Q: The target is the bacterial small ribosomal subunit protein bS16: MLKIRLRRVGAKNQPSYRVVVADARSPRDGRFVETIGHYNPRTDPPTVVIRPERAIYWLGQGAQPTKTAKRLLERTGILDMFQQVKAGASLEEVLAAAKEAEAKRLAEEAAAAEEVEEEAAPVPPEELPIAELGLSPRVVKALEEAELATAGDLLNLLAKGDAELLAVPGFGGKALEEVKEALRQRGLIEG

The starting binder is a nanobody, with residues numbered sequentially along each chain: QVQLVESGGGSVQAGGSLRLSCAASGSLPDIVTIGWFRQAPGKEREGVAALFLVYGSTYYADSVKGRFTVSLDNAKNTVYLQMNSLKPEDTALYYCAARVTLDPSVPVARLFAYWGQGTQVTVSA

The two are predicted to dock like this:
Amino acid sequence: MLKIRLRRVGAKNQPSYRVVVADARSPRDGRFVETIGHYNPRTDPPTVVIRPERAIYWLGQGAQPTKTAKRLLERTGILDMFQQVKAGASLEEVLAAAKEAEAKRLAEEAAAAEEVEEEAAPVPPEELPIAELGLSPRVVKALEEAELATAGDLLNLLAKGDAELLAVPGFGGKALEEVKEALRQRGLIEG
Amino acid sequence: QVQLVESGGGSVQAGGSLRLSCAASGSLPDIVTIGWFRQAPGKEREGVAALFLVYGSTYYADSVKGRFTVSLDNAKNTVYLQMNSLKPEDTALYYCAARVTLDPSVPVARLFAYWGQGTQVTVSA
């Protein structure tokens, strides 16, 4: 008898789970037929990923979900999709409807951006603090001691030529390249 | 934990092309959807494109359909947005974002839990 169950894979104090199909006689950490998803209760929101086409296939083969796996299948809407397939809908039709529903949610999420609880509006790139550019602590310290606070300050100096940044105490060619790469990654200079 | 870093922005003439990259650190199996969003000055943020990793399909807003293509490089844990035939109206700060759950009980405002810092795209007439 096949089961759909959770298999622990995370570090000892950081549990994470794979959603697997396995024989009921197999040990919990033993052999399994297929991995169909991932569950991490430690993220916010919790990570819940299950491949619907694979779950529906194994449910149709008679695989029995454990109590915890069933809850995940219910919360993701996959059991509802399976019931539609059992009632005569093709898997392709059910998946197409799910794709369209997700496209609609993306549009709604974009339209609701101003309702996000966190500060969603990004800092204009030129106002980005240098500490947030991903530079090494040594480079950040040298720039701060030179009173360069933002990516805009760096851009202003680079517009005058590389020599202006190379004149910063403790700031050499490797640091200059590090700054240029960080700015390039954000589209602030051409690479 | 998922961290996203965009790159590839810049300035281009109308009709030109750019390719944006969204590099994900952490585990791609934790990600359900990578979405691309943009926000022009004085306008609301809008969803542009998405890659639904669970379903293996893509979404494009009508304003970019046929011009933009989203793709995945599993080896580099990187999602790309290829932008062709760029117009001045495409000028915006572009973000990638990650949705990590299929659970519909998560409020819409929290569906995309991880956001990049953005990369600027400027299209000159």
């Amino acid at each position: 008898m096949l089961k759909i169950r959770l298999r622990r894979v995370g570090a000892k104090n950081q549990p994470s789970y794979r959603v697997v199909v396995a024989d009921a006689r197999s040990p919990r950490d033993g052999r399994f037929v297929e991995t169909i998803g991932h569950y991490n209760p430690r993220t916010d929101p919790p990570t819940v990923v299950i491949r619907p086409e694979r779950a529906i296939y194994w449910l149709g083969q008679g695989a029995q979900p454990t109590k915890t796996a069933k809850r995940l299948l219910e919360r993701t809407g996959i059991l509802d999709m399976f019931q539609q397939v059992k009632a005569g809908a093709s898997l392709e039709e059910v998946l197409a409807a799910a794709k369209e529903a997700e496209a609609k949610r993306l549009a709604e999420e974009a339209a609701a951006a101003e309702e996000v609880e966190e500060e969603a509006a990004p800092v204009p790139p030129e106002e980005l603090p240098i500490a947030e550019l991903g530079l090494s602590p040594r480079v950040v310290k040298a720039l701060e001691e030179a009173e360069l606070a933002t990516a805009g300050d760096l851009l202003n100096l680079l517009a005058k030529g590389d020599a202006e940044l190379l004149a910063v105490p403790g700031f050499g060619g490797k640091a200059l390249e590090e700054v240029k790469e960080a700015l390039r990654q954000r589209g602030l200079i051409e690479g | 934990q998922v961290q996203l870093v965009e790159s590839g922005g810049g300035s281009v003439q109308a009709g030109g092309s750019l390719r944006l990259s969204c590099a994900a650190s952490g585990s791609l199996p934790d990600i359900v959807t990578i979405g691309w969003f943009r926000q022009a000055p004085g306008k609301e943020r809008e969803g542009v494109a998405a890659l639904f990793l669970v379903y293996g399909s893509t979404y494009y807003a009508d304003s970019v359909k046929g011009r933009f293509t989203v793709s995945l490089d599993n080896a580099k844990n990187t999602v790309y947005l290829q932008m062709n035939s760029l117009k001045p109206e495409d000028t915006a700060l572009y973000y990638c974002a990650a949705r990590v759950t299929l659970d519909p009980s998560v409020p819409v405002a929290r569906l995309f839990a991880y956001w990049g810092q953005g990369t600027q795209v400027t299209v000159s007439a």

A: Nothing here is measured in a lab: the structures are computed, and each effect is judged from the predicted interface.

Q: What happens in the first trial, with L102P and D103E in the binder's CDR3?

A: The pair is predicted to destabilize the complex, so the starting design remains the parent, the one new swaps are made on. There, binder Leu102 makes a backbone-to-backbone hydrogen bond with target Val48 and rests on target Thr76, while binder Asp103 forms a salt bridge with target Arg75. Proline may disturb that backbone pairing, but the variant has no reliable placement to confirm it.

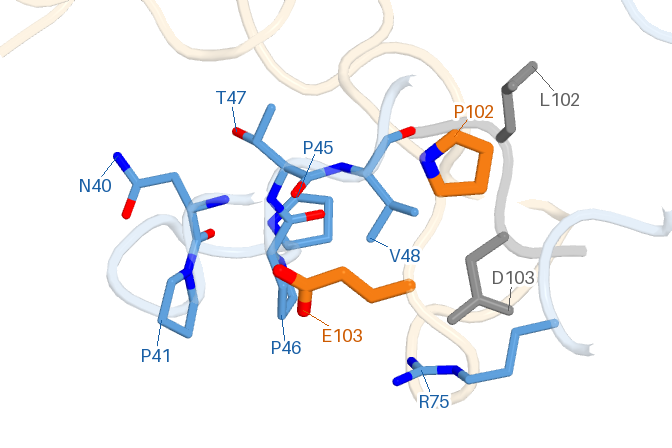
L102P and D103E overlaid on the parent's pose, with old side chains gray, new ones orange, and target residues, including Val48 and Arg75, blue. In every panel, a dashed line is a polar contact in that particular model; the description keeps to bonds found in a majority of the models.

Q: What about T101I with L102G, in the same loop?

A: These swaps are also predicted to destabilize the complex and are dropped. Binder Thr101 only grazes target Pro45, Pro46 and Val48, and the new contacts are uncertain. Glycine removes the side chain that meets target Thr76 and may loosen the loop, though isoleucine could share the blame.

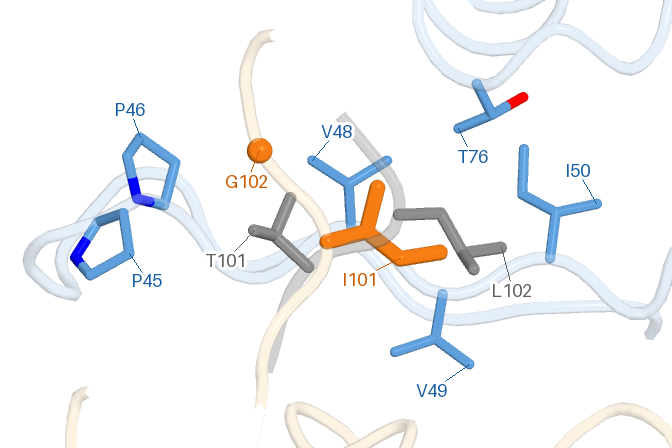
T101I and L102G overlaid on the parent's pose, near target Pro45, Val48 and Thr76.

Q: And A50M in CDR2, together with T101W?

A: The prediction is a destabilized complex, so the parent stays. Binder Ala50 sits against Leu106 on a target helix. Both swaps add bulk, so crowding is plausible at either site, but the variant cannot be positioned with confidence.

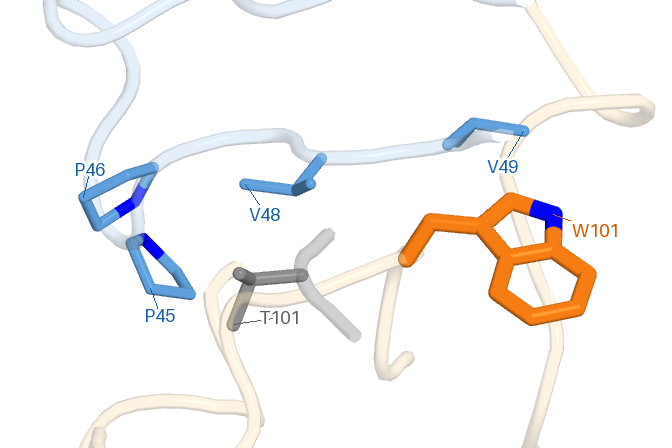
T101W beside target Pro45, Pro46, Val48 and Val49.

Q: How do P29L in CDR1 and V106P in CDR3 fare?

A: They are predicted to destabilize the complex, and neither is kept. In the parent, Pro29 brushes target His38, and binder Val106 lies against target Pro45. Removing one proline and adding another could reshape both loops, although no dependable pose is available to show that.

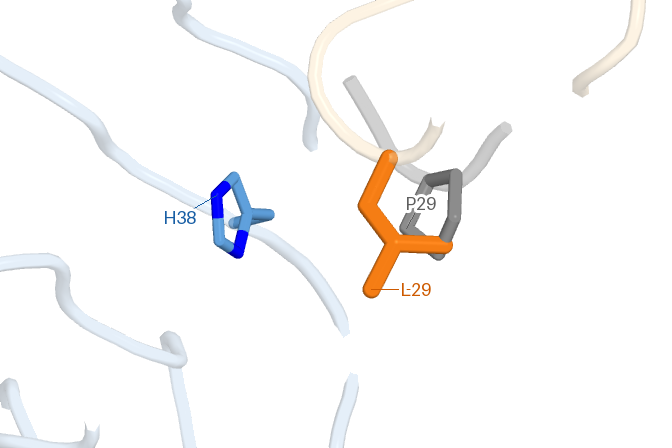
P29L overlaid on the parent's pose, next to target His38.

Q: What does V54R in CDR2 do alone?

A: It is predicted to destabilize the complex and is discarded. Binder Val54 makes a nonpolar contact with target Pro52. Where arginine would settle is unclear, but a long, positive side chain may be a poor match for a spot beside target Arg51.

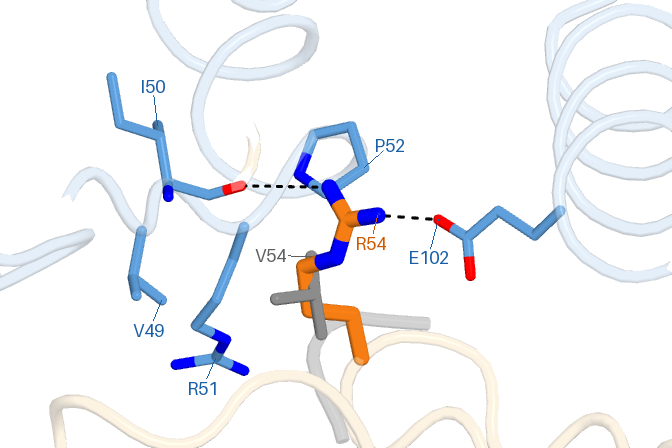
V54R with target Arg51, Pro52 and Glu102.

Q: What comes of L102Q and R110K, both in CDR3?

A: This pair is predicted to stabilize the complex, and the variant becomes the parent. Binder Gln102 keeps the backbone bond to target Val48 and the contact with Thr76. It also lies against target Val49 and Ile50 and hydrogen-bonds to the Ile50 backbone, which a leucine side chain cannot do.

Binder Lys110 gives up arginine's salt bridge to target Asp44 and hardly reaches Pro45. Elsewhere, binder Arg45 gains a salt bridge with target Glu117. Glutamine looks the likelier source of the gain, but the swaps are not tested separately.

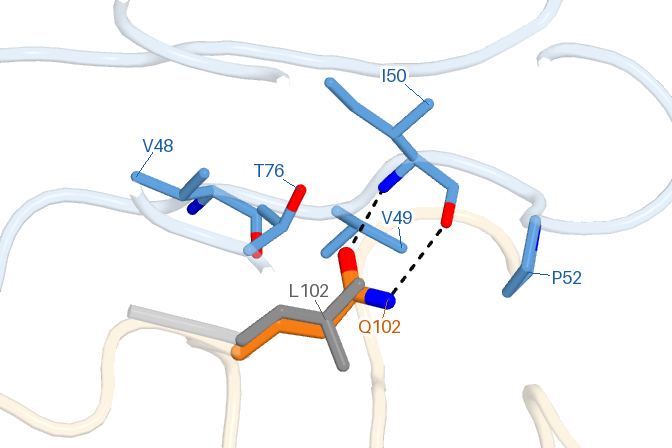
L102Q among target Val48, Val49, Ile50 and Thr76.

Q: On that parent, what about Y55L in CDR2 and A109L in CDR3?

A: They are predicted to destabilize the complex severely and are rejected. Binder Tyr55 spans target Pro52, Ala98, Lys99 and Glu102, whereas binder Ala109 only skims target Ala112 and Val116. Losing the broad aromatic contact is a reasonable suspect, though the variant yields no trustworthy arrangement.

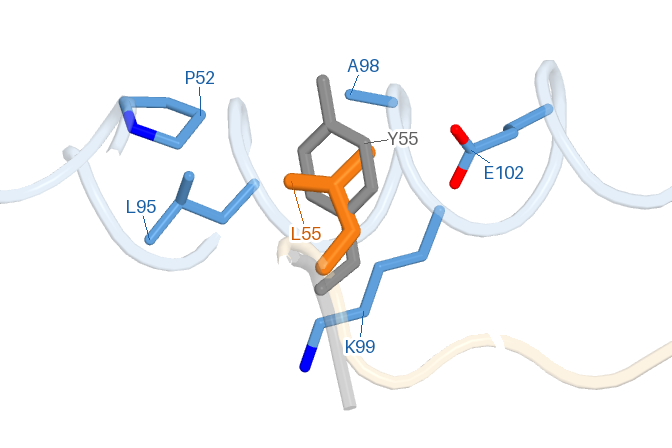
Y55L with target Pro52, Ala98, Lys99 and Glu102.

Q: Suppose tyrosine goes into CDR2 and CDR3, as F52Y and T101Y?

A: A large destabilization is predicted, and the parent is unchanged. Binder Phe52 lies on target Glu102, Ala103 and Leu106, and binder Thr101 now rests on target Pro45. The new contacts cannot be assigned, but the added hydroxyl or the ring at 101 may lack room. Each larger replacement for Thr101 has fared worse, always alongside another swap.

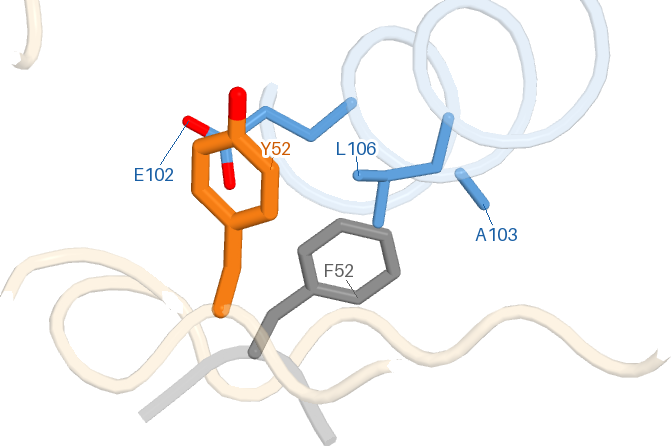
F52Y facing target Glu102, Ala103 and Leu106.

Q: And A109Y by itself?

A: Predicted stability is essentially unchanged, so the parent keeps Ala109. The tyrosine reaches target Val116, while binder Pro29 loses its packing against target His38. This peripheral position seems to accept a large ring without profiting from it.

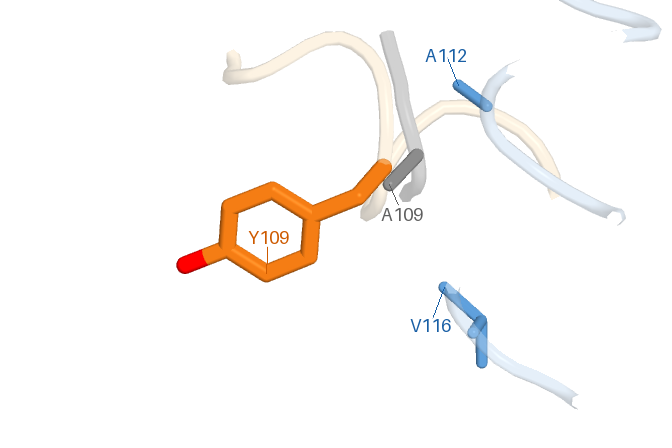
A109Y near target Ala112 and Val116.

Q: What follows from D30N in CDR1 and G56D in CDR2?

A: Together they are predicted to stabilize the complex greatly, and both carry forward. Binder Asp30 touches target His38 and Thr47; the neutral Asn30 lets go of Thr47 but adds a hydrogen bond to His38. Neither glycine nor aspartate at binder position 56 has a consistent target contact here.

Elsewhere, binder Thr101 gains a hydrogen bond to the backbone of target Pro46, and binder Val54 meets target Arg51. The loops may be seated better overall, but the credit cannot be divided between the swaps.

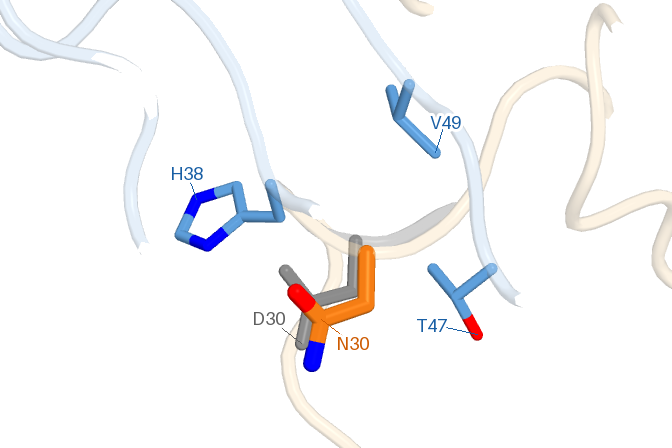
D30N beside target His38, Thr47 and Val49.

Q: How does the trial of F52L in CDR2 turn out?

A: This swap is predicted to stabilize the complex further and joins the parent. Phe52 contacts target Glu102 and Ala103, while Leu52 sits against target Lys99 and Glu102. Binder Thr33 gains a hydrogen bond to that same glutamate, and binder Arg99 settles against target Arg105, although a few other contacts lapse. The smaller hydrophobic side chain may let neighboring residues fit the helix more closely.

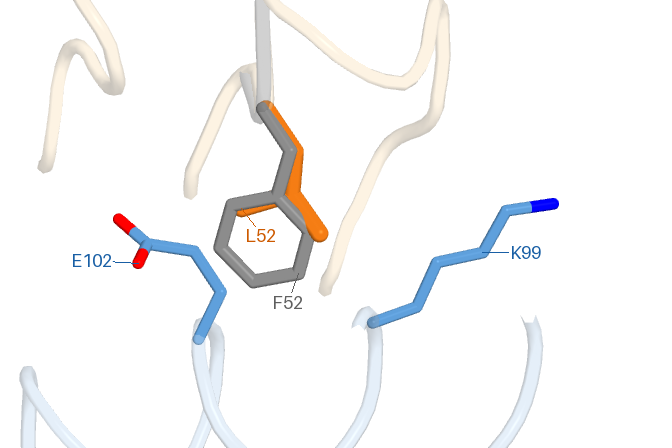
F52L with target Lys99 and Glu102, the old binder overlaid on the new pose.

Q: What about V54E in CDR2 with D103Y in CDR3?

A: The complex is predicted to be strongly destabilized, so neither stays. Binder Glu54 still touches target Pro52 but brings a negative charge close to target Glu102. Binder Tyr103 spreads over target Pro46, Val48, Leu72, Arg75 and Thr76, at the cost of the Arg75 salt bridge. Repulsion, the lost charge pair or both appear to outweigh the wider packing.

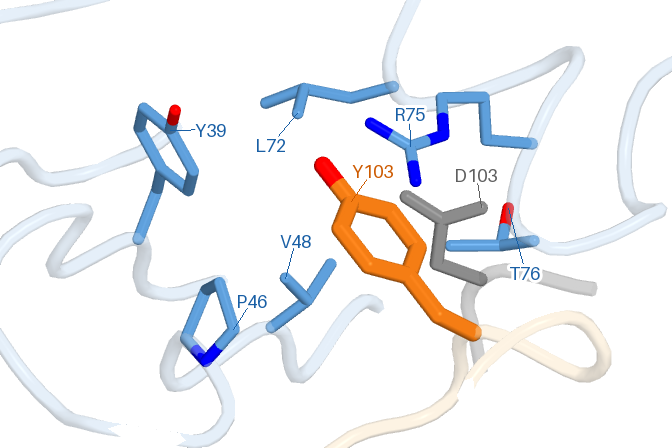
D103Y among target Pro46, Val48, Leu72, Arg75 and Thr76.

Q: And I31V in CDR1 with R99G in CDR3?

A: These are predicted to destabilize the complex sharply and are set aside. Either residue at binder position 31 scarcely meets target Val49. Binder Arg99, however, forms a salt bridge with target Glu102 and lies along target Arg105 despite their like charges. Glycine does neither and adds flexibility, making it the more probable cause.

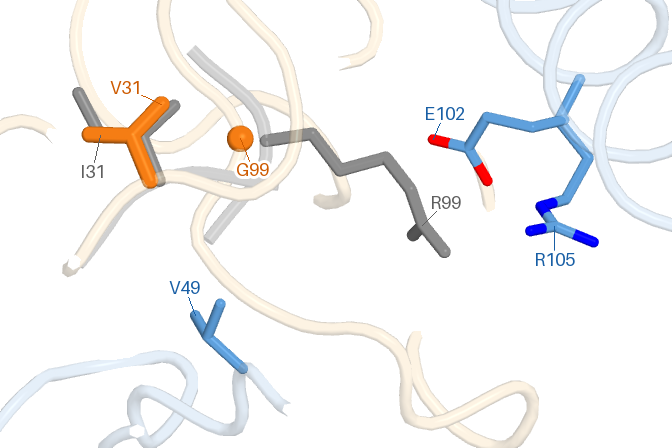
R99G and I31V with target Val49, Glu102 and Arg105.

Q: What do F112W and A113L do at the end of CDR3?

A: They are predicted to destabilize the complex, leaving the parent in place. Binder Phe112 covers target Arg105, Leu106 and Glu109, with a backbone hydrogen bond to Glu109. Tryptophan loses that bond and the Arg105 contact, suggesting a poorer fit. Binder Leu113 keeps alanine's contact with target Pro45 and adds Asp44, a charged partner that may not suit it.

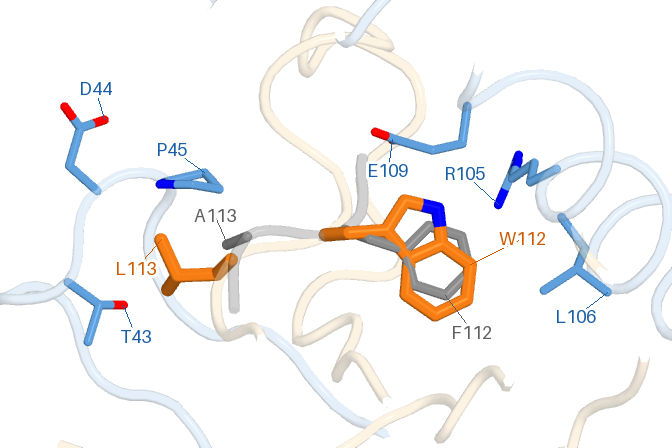
F112W and A113L near target Asp44, Pro45, Arg105, Leu106 and Glu109.

Q: How about D56T with F112L?

A: Destabilization is predicted here too, and both are dropped. In the current parent, Asp56 does form a salt bridge with target Arg51, whereas threonine finds no lasting partner. Binder Leu112 retains only the packing against target Glu109. Either the missing charge or the reduced coverage of the helix could account for the result.

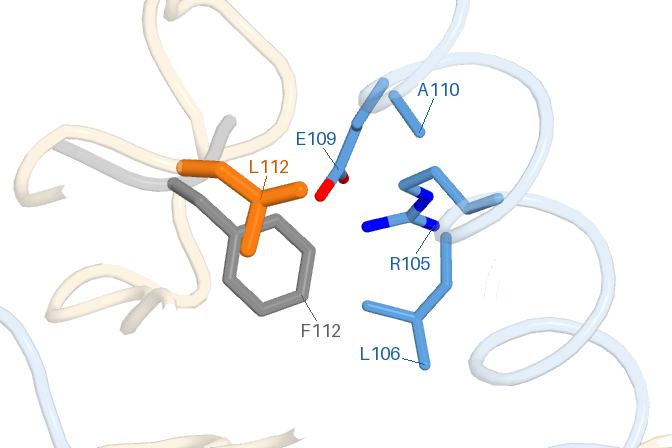
F112L facing target Arg105, Leu106, Glu109 and Ala110.

Q: What is the effect of S57F in CDR2 with A113Y?

A: The pair is predicted to destabilize the complex heavily and is not adopted. Binder Phe57 touches target Lys99, as serine does, and binder Tyr113 adds target Asp44 to the Pro45 contact. Other contacts disappear, including binder Tyr55 with target Glu102 and binder Leu111 with target Glu108. The local contacts explain little, though the rings may nudge the binder out of position.

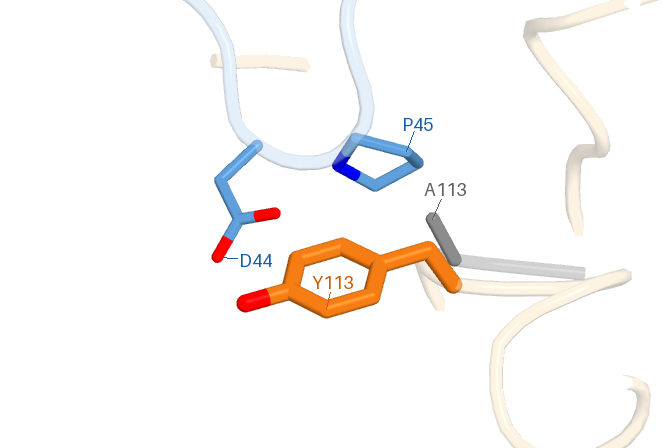
A113Y beside target Asp44 and Pro45.

Q: Which design is best overall?

A: The one carrying D30N, F52L, G56D, L102Q and R110K, predicted to form a far more stable complex than the starting design: QVQLVESGGGSVQAGGSLRLSCAASGSLPNIVTIGWFRQAPGKEREGVAALLLVYDSTYYADSVKGRFTVSLDNAKNTVYLQMNSLKPEDTALYYCAARVTQDPSVPVAKLFAYWGQGTQVTVSA

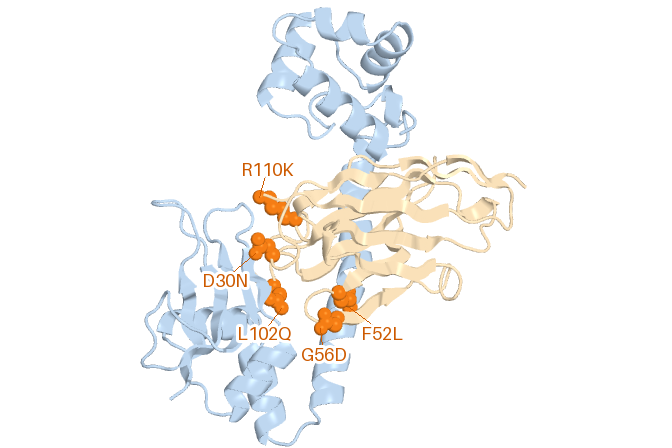
The final complex, with the target pale blue, the binder pale orange and side chains that differ from the start as orange spheres.

Q: So what does this target want from a binder?

A: Along the target's Val48 to Ile50 strand, the predictions favor backbone pairing through binder Val100 and Gln102, with the glutamine adding a side-chain hydrogen bond. Against the target's long helix, they favor aromatic Tyr55 and Phe112 on the binder, and leucine over phenylalanine at 52. Small, nonpolar Val54 suits target Pro52, and the best design places neutral Asn30 by target His38.

They also favor keeping three charge pairs: binder Asp56 with target Arg51, binder Arg99 with target Glu102, and binder Asp103 with target Arg75.

On the binder, they disfavor charge at 54, proline or glycine at 102, and extra bulk at 50, 57, 101 and 113, though most of that evidence comes from paired swaps. Additional contact alone is not enough: the predictions prefer side chains that fit while preserving hydrogen bonds and salt bridges.